# Interface mutations in a minibinder against sulfurtransferase TusA

A loop cysteine, set between a leucine and a proline, was the most distinctive residue of the site on the target, the sulfurtransferase TusA from Alphaproteobacteria. Neighbouring helices added hydrophobic, basic and acidic side chains. The binder was a helical protein of 91 residues. No binding measurements entered this work; all structures and effects were predicted.

Target sequence: MADLEVDALGLLCPLPVLRLRKRMAPLPSGATVVLLADDPAAQIDVPHFCAEGGHEFLGVEGHAYSLRKG

Starting binder sequence: SMLLAAVIALYIMLINSVRKILNMIAKEHPEGKAELDRRMDEFVNEMNKVLAKVLKKGNLSKKEYRKFSKELRQVQYAAMDKVLERFPEYD

Predicted complex (target, then binder):
């Protein structure tokens, strides 16, 4: 369903967000992305990444963080 | 004072996060320990430059809090980008 899924399970922050940034860079605006991250710090890092990058944070369910590229 | 404490807490958290990663990489790649120690020192130095600006302000507005938080995270991302250039298997 998402246009891109980025697997960052097992990675310590900020590695999940850095991988997310790199992998979603070639996507067009409006693309949906899911990040899989189990470091608890991702709960803070991912919404911040979205806010600073102009992306829409869509929510989190379990370890799956959803966003839309701005 | 609450926003100042929050920036200081973020500073500590961001430093600890990088330290954990660099310690992990050094265990897996002992030959890289000297470079990783040097990069950790450089990272802390850059973080301290931002913290010095924060401490000069003392009392932070919400806008200043967001500005300094962004600066701290940018320092962290730049430091990690250099580490990932050397150890791309973690990218």
């Amino acid at each position: 369903m998402a246009d891109l899924e980025v697997d960052a399970l097992g990675l310590l922050c900020p590695l999940p967000v850095l991988r997310l940034r790199k992998r979603m860079a070639p996507l067009p605006s409006g693309a949906t992305v899911v990040l899989l991250a189990d470091d608890p710090a991702a709960q803070i890092d991912v919404p911040h990444f979205c806010a600073e990058g102009g992306h829409e944070f869509l929510g989190v369910e379990g370890h799956a963080y959803s966003l839309r590229k701005g | 004072s609450m926003l100042l404490a929050a920036v200081i807490a973020l500073y500590i958290m961001l430093i600890n996060s990088v330290r954990k990663i660099l310690n992990m990489i050094a265990k897996e790649h002992p030959e890289g320990k000297a470079e990783l120690d040097r990069r950790m020192d450089e990272f802390v130095n850059e973080m301290n430059k931002v913290l010095a600006k924060v401490l000069k302000k003392g009392n932070l507005s919400k806008k200043e809090y967001r500005k300094f938080s962004k600066e701290l995270r940018q320092v962290q991302y730049a430091a990690m980008d250099k580490v990932l250039e050397r150890f791309p298997e973690y990218d």

Each design was made from, and compared with, the best sequence up to that point, called the template. All mutations were in the binder.

## 1. Y90R

Y90, in the binder's C-terminal loop, only grazed target L15 and R19. Y90R gave a worse predicted binder. The arginine found no stable partner, and binder D91 lost its contacts with target R19 and K22. That loss may have outweighed a new salt bridge from binder E89 to target R19 and a hydrogen bond from binder S17 to the backbone of target C13.

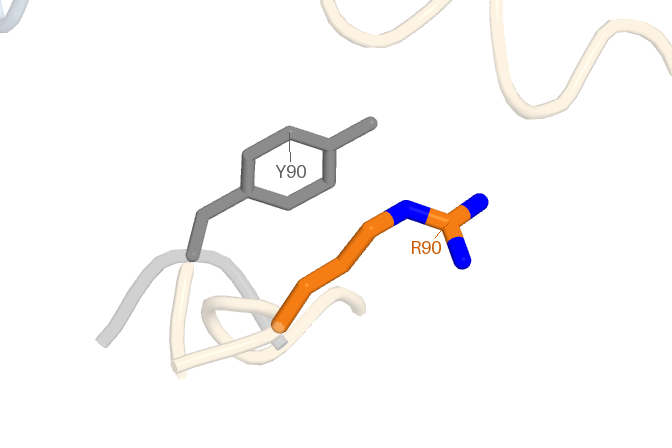
Y90R, with the old binder laid onto the new pose, the old side chain gray and the new one orange; target residues, blue in other close-ups, are too distant to be drawn. Throughout, dashed lines are the polar contacts of just the one model drawn; the text goes by what most predictions agree on, which may be fewer bonds.

## 2. M24K and K33E

Neither M24 in binder helix 1 nor K33 in helix 2 made lasting contact with the target. The M24K/K33E variant was predicted to bind less strongly. The new side chains also stayed clear of the target, so the contacts did not explain the result.

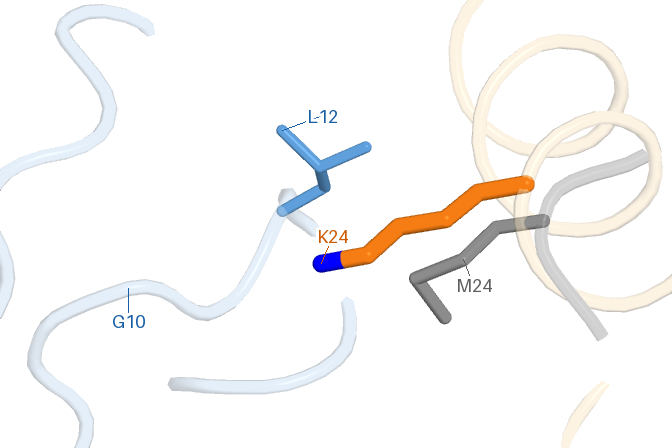
M24K, shown with target G10 and L12.

## 3. Q76M

Q76, in binder helix 3, rested against target P14. Set against the template, Q76M showed inferior computed binding. Methionine still met the proline, but binder R73 moved its salt bridge from target D45 to E52, and binder Y77 shifted from target P14 to R21. The cost may have come from this rearrangement of its neighbours.

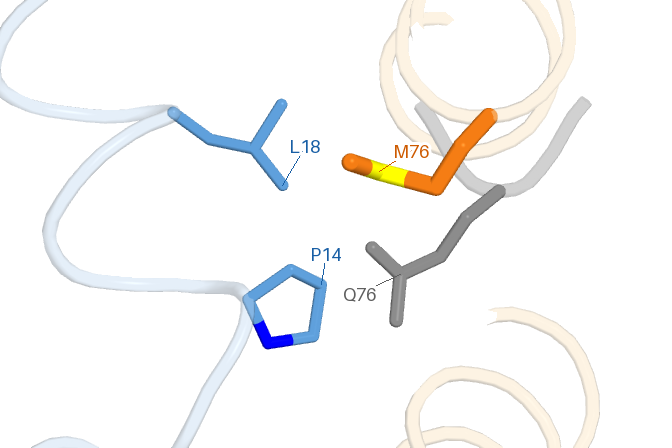
Q76M, shown with target P14 and L18.

## 4. R39M and Q76N

R39 in binder helix 2 had no stable target partner, while Q76 lay against target P14. With R39M and Q76N, the predicted binding outlook was strongly negative. M39 stayed off the interface, N76 still touched the proline, and binder S17 gained a hydrogen bond to the target C13 backbone. The shorter amide may have fitted less well, but neither mutation was tested alone.

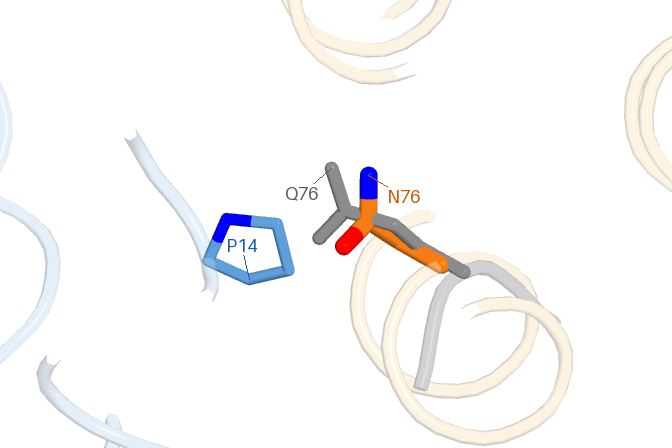
Q76N, shown with target P14.

## 5. R73Y

R73, in binder helix 3, formed a salt bridge with target D45 and lay against target H48, to which it also hydrogen-bonded. R73Y was predicted to be an improvement and became the template. Tyrosine hydrogen-bonded to D45 and rested against both D45 and H48. Binder M13 gained contact with target I44, although binder Y77 left target P14 and binder D91 no longer lay against target K22. The rigid ring probably covered this surface better while its hydroxyl kept the aspartate paired.

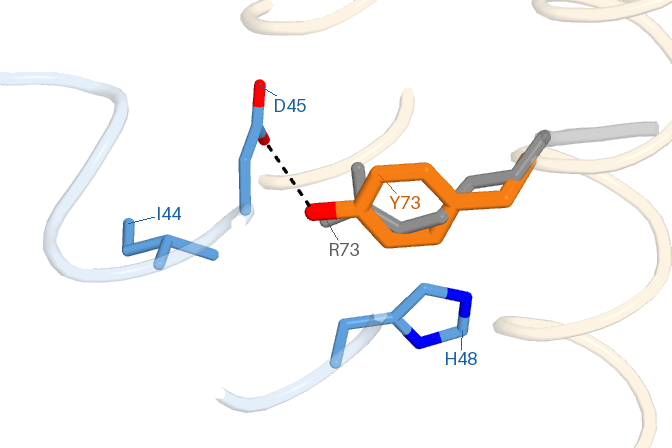
R73Y, shown with target I44, D45 and H48.

## 6. S69V and D91S

S69 in binder helix 3 brushed target H48, and the terminal D91 made a backbone hydrogen bond to target R19 and a salt bridge with K22. Predicted affinity improved after S69V and D91S, and both were carried forward. V69 remained marginal to H48, while S91 kept the backbone bond and hydrogen-bonded to K22. Valine may have suited the helix, or serine the chain end, but their contributions could not be separated.

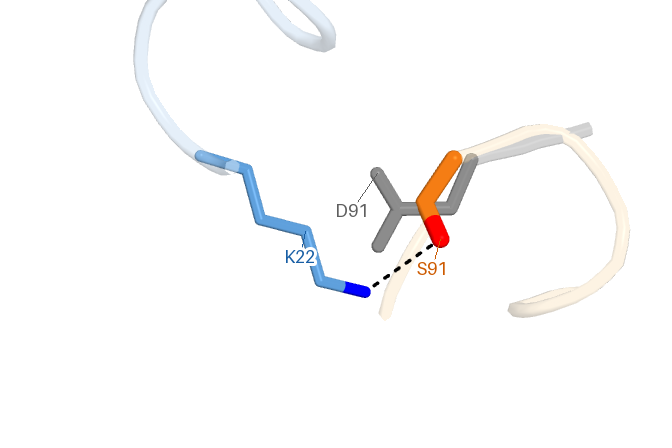
D91S, shown with target K22.

## 7. I21V

I21, in binder helix 1, sat against target L12 and L15. I21V gave a better predicted binder and entered the template. Valine reached the same leucines with one carbon fewer, suggesting a tight space that held the smaller branched side chain more comfortably.

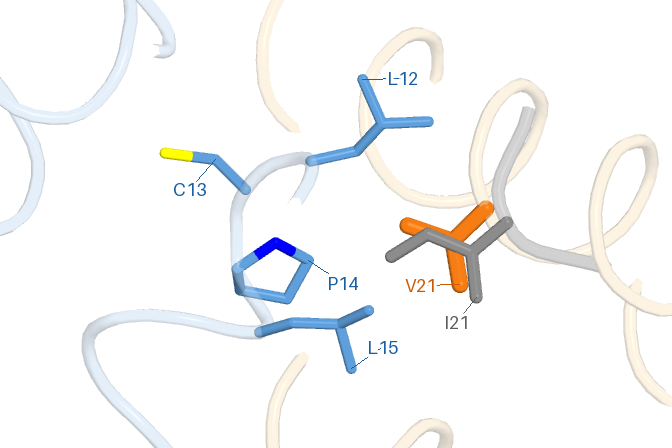
I21V, shown with target L12, C13, P14 and L15.

## 8. V21M

Binder V21, which touched target L12 and L15, was replaced with methionine. The V21M variant was predicted to bind far less strongly. Methionine met the same leucines, so the difference probably lay in shape: a long, flexible side chain may have crowded a space that valine filled neatly.

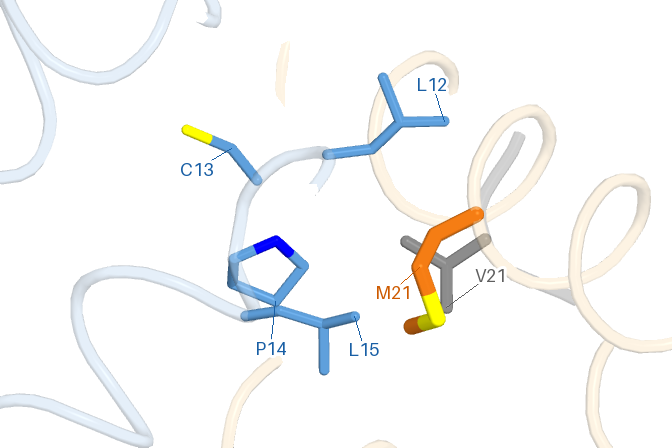
V21M, shown with target L12, C13, P14 and L15.

## 9. V21I and Y73R

This design restored two starting residues, replacing binder V21, beside target L12 and L15, and binder Y73, beside target D45 and H48. Compared with the template, its computed binding was far inferior. I21 kept the leucine contacts and R73 formed a salt bridge with D45. Binder Y77 regained target P14, but binder M13 lost target A41 and I44. Given designs 5 and 7, both reversions plausibly contributed.

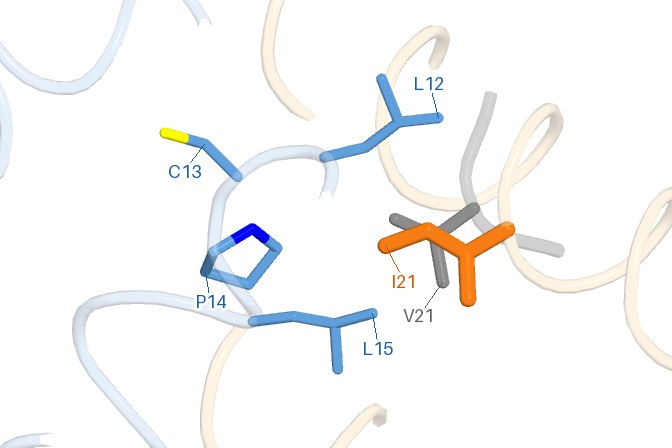
V21I, shown with target L12, C13, P14 and L15.

## 10. V21Y and M24Y

In binder helix 1, V21 lay against target L12 and L15, and M24, one turn away, skimmed the same leucines. The predicted binding outlook for V21Y with M24Y was strongly negative. The binder could not be placed reliably on the target, so no new contacts could be assigned. The aromatic rings may have been too bulky for this spot, though neither could be blamed individually.

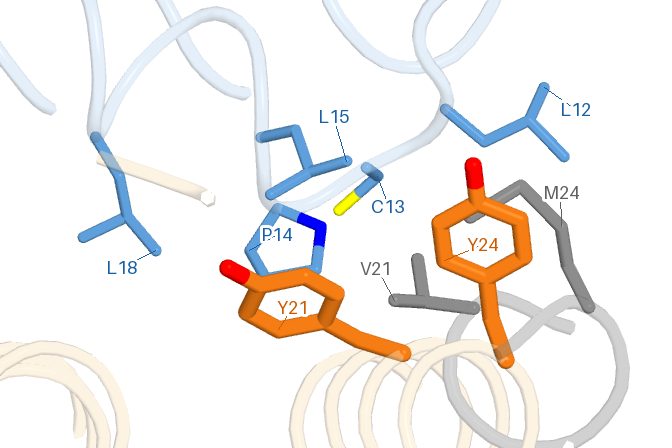
V21Y and M24Y, shown with target L12, C13, P14, L15 and L18.

## 11. L84S

L84, in binder helix 3, made hydrophobic contact with target L15 and L18. L84S was predicted to be a major setback, and the modelled complex had no dependable arrangement. A small polar serine would have left those leucines poorly covered, which suggested that L84 helped anchor the interface.

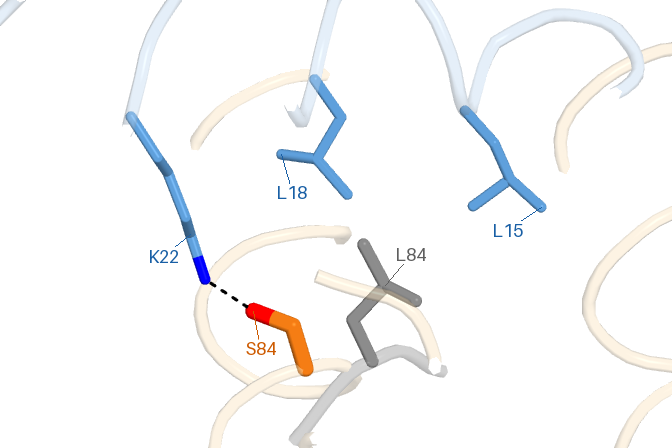
L84S, shown with target L15, L18 and K22.

## 12. K70D

K70, in binder helix 3, lay alongside target E52. Predicted affinity was essentially unchanged after K70D, and the template kept lysine. Aspartate hydrogen-bonded to target H48 but brought a negative charge close to E52. These effects may have cancelled, or the position may have contributed little.

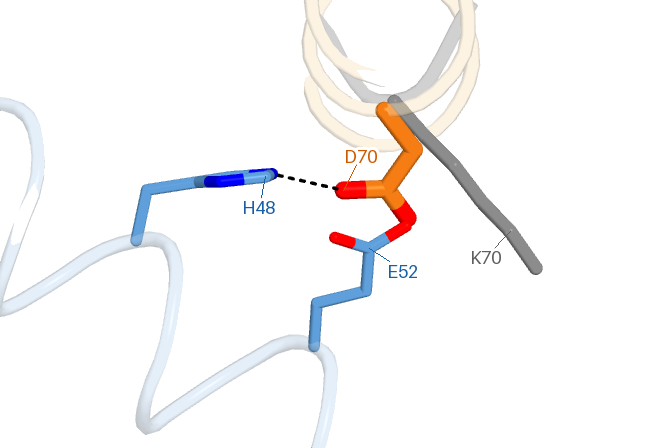
K70D, shown with target H48 and E52.

## 13. Y73R

Binder Y73 hydrogen-bonded to target D45 and covered both D45 and H48. Y73R alone gave a much worse predicted binder. Arginine formed a salt bridge with D45 and touched and hydrogen-bonded to H48. Binder Y90 gained contact with target L15, while binder M13 lost target A41. As in design 5, charge pairing appeared to be worth less here than the fit of the tyrosine ring.

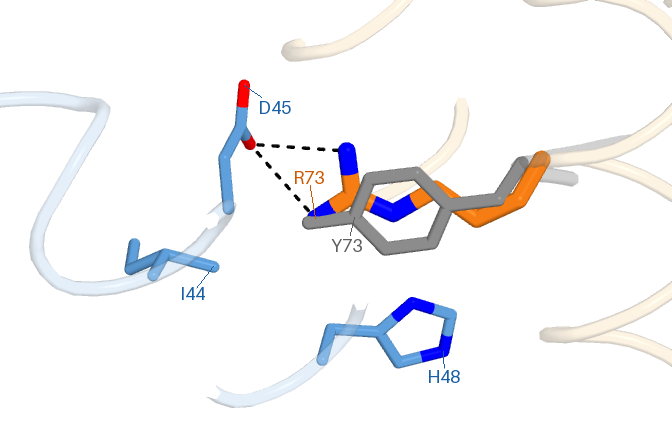
Y73R, shown with target I44, D45 and H48.

## 14. S91V

The binder's terminal S91 made a backbone hydrogen bond to target R19 and a hydrogen bond to K22. The S91V variant was predicted to bind about as strongly, and serine was retained. Valine instead leaned on target L18 and R19, while binder Y77 reached target V17 and binder Y90 reached target L15. Added nonpolar contact may have offset the lost hydrogen bonds.

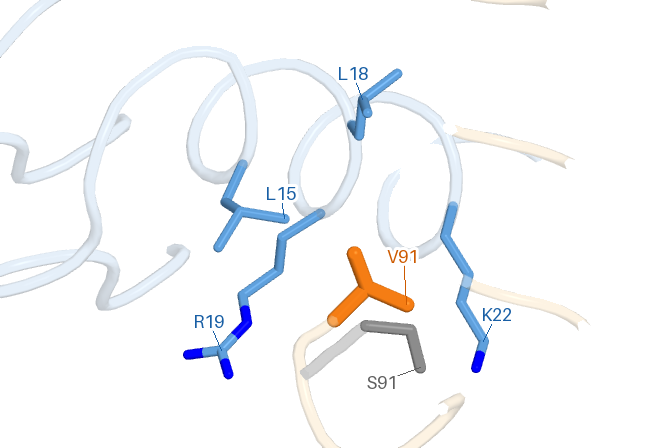
S91V, shown with target L15, L18, R19 and K22.

## 15. V21T and K70R

Binder V21 contacted target L12 and L15, and binder K70 contacted target E52. Against the template, the V21T/K70R variant was nearly indistinguishable in computed binding and was not carried forward. Threonine kept L15, lost L12 and hydrogen-bonded to the target C13 backbone, while arginine added a salt bridge with E52. Binder S17 and Y90 also met target C13 and L15, respectively. Threonine's valine-like shape probably helped it fit, although opposing effects of the two mutations could not be excluded.

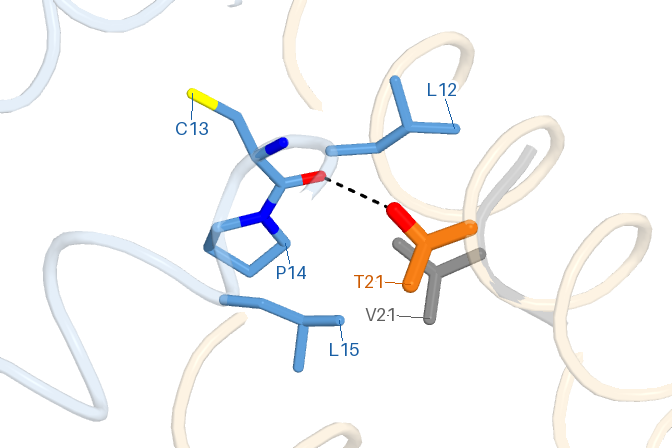
V21T, shown with target L12, C13, P14 and L15.

## 16. Y73H

Histidine replaced binder Y73, which had rested on target D45 and H48 and hydrogen-bonded to the aspartate. Y73H was predicted to be a large setback. H73 touched and hydrogen-bonded to H48 but no longer engaged D45. Binder M13 lost target A41, while binder Y77 gained target V17. A ring alone was apparently insufficient without the reach and hydroxyl of tyrosine.

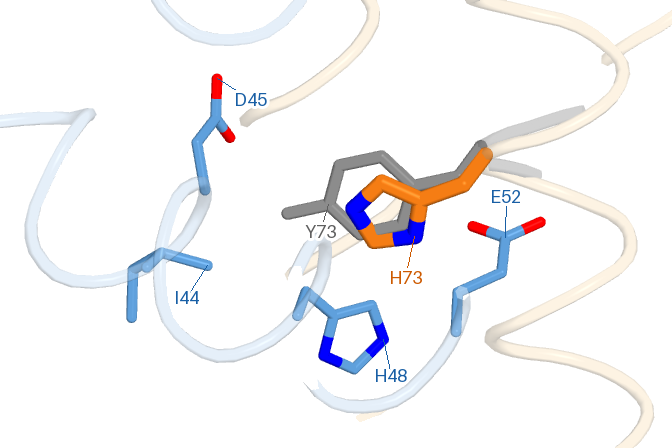
Y73H, shown with target I44, D45, H48 and E52.

## Final design

The best design was design 7, which carried I21V, S69V, R73Y and D91S. Its predicted binding was far better than that of the starting binder, and its interface was modelled with confidence.

Final binder sequence: SMLLAAVIALYIMLINSVRKVLNMIAKEHPEGKAELDRRMDEFVNEMNKVLAKVLKKGNLSKKEYRKFVKELYQVQYAAMDKVLERFPEYS

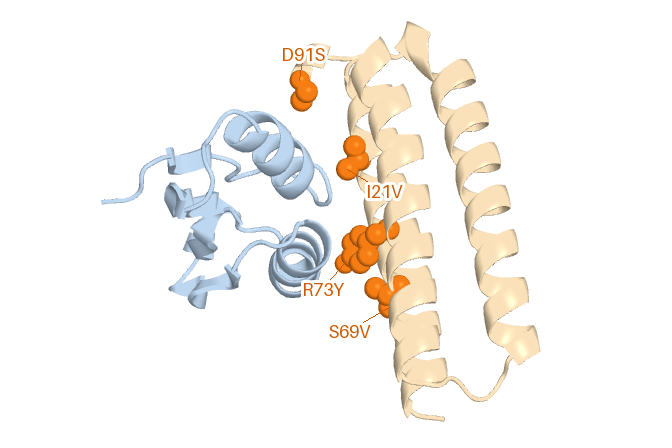
The whole final complex, with the target pale blue, the binder pale orange and the side chains that differ from the start as orange spheres.

## What the target wants from a binder

The predictions favored closely fitted hydrophobic cover for target L12, P14, L15 and L18. Binder position 21 did best with a small branched side chain: valine surpassed isoleucine, and threonine was tolerated alongside K70R. Leucine was favored at binder position 84 and glutamine at 76. Binder Y77 and M80 completed this cover, and binder D81 paired with target R21, but these positions were not varied.

At target D45 and H48, the predictions favored tyrosine at binder position 73, combining a broad ring with a hydrogen bond to the aspartate, while binder M13 lay against target A41 and I44. Binder positions 70 and 91 were more permissive, and an added salt bridge did not reliably raise predicted affinity.

The predictions argued most strongly against long or bulky side chains at binder position 21, serine at 84, and arginine or histidine at 73. They also disfavored Q76M, Y90R, the pair M24K/K33E and, by a wide margin, the pair R39M/Q76N.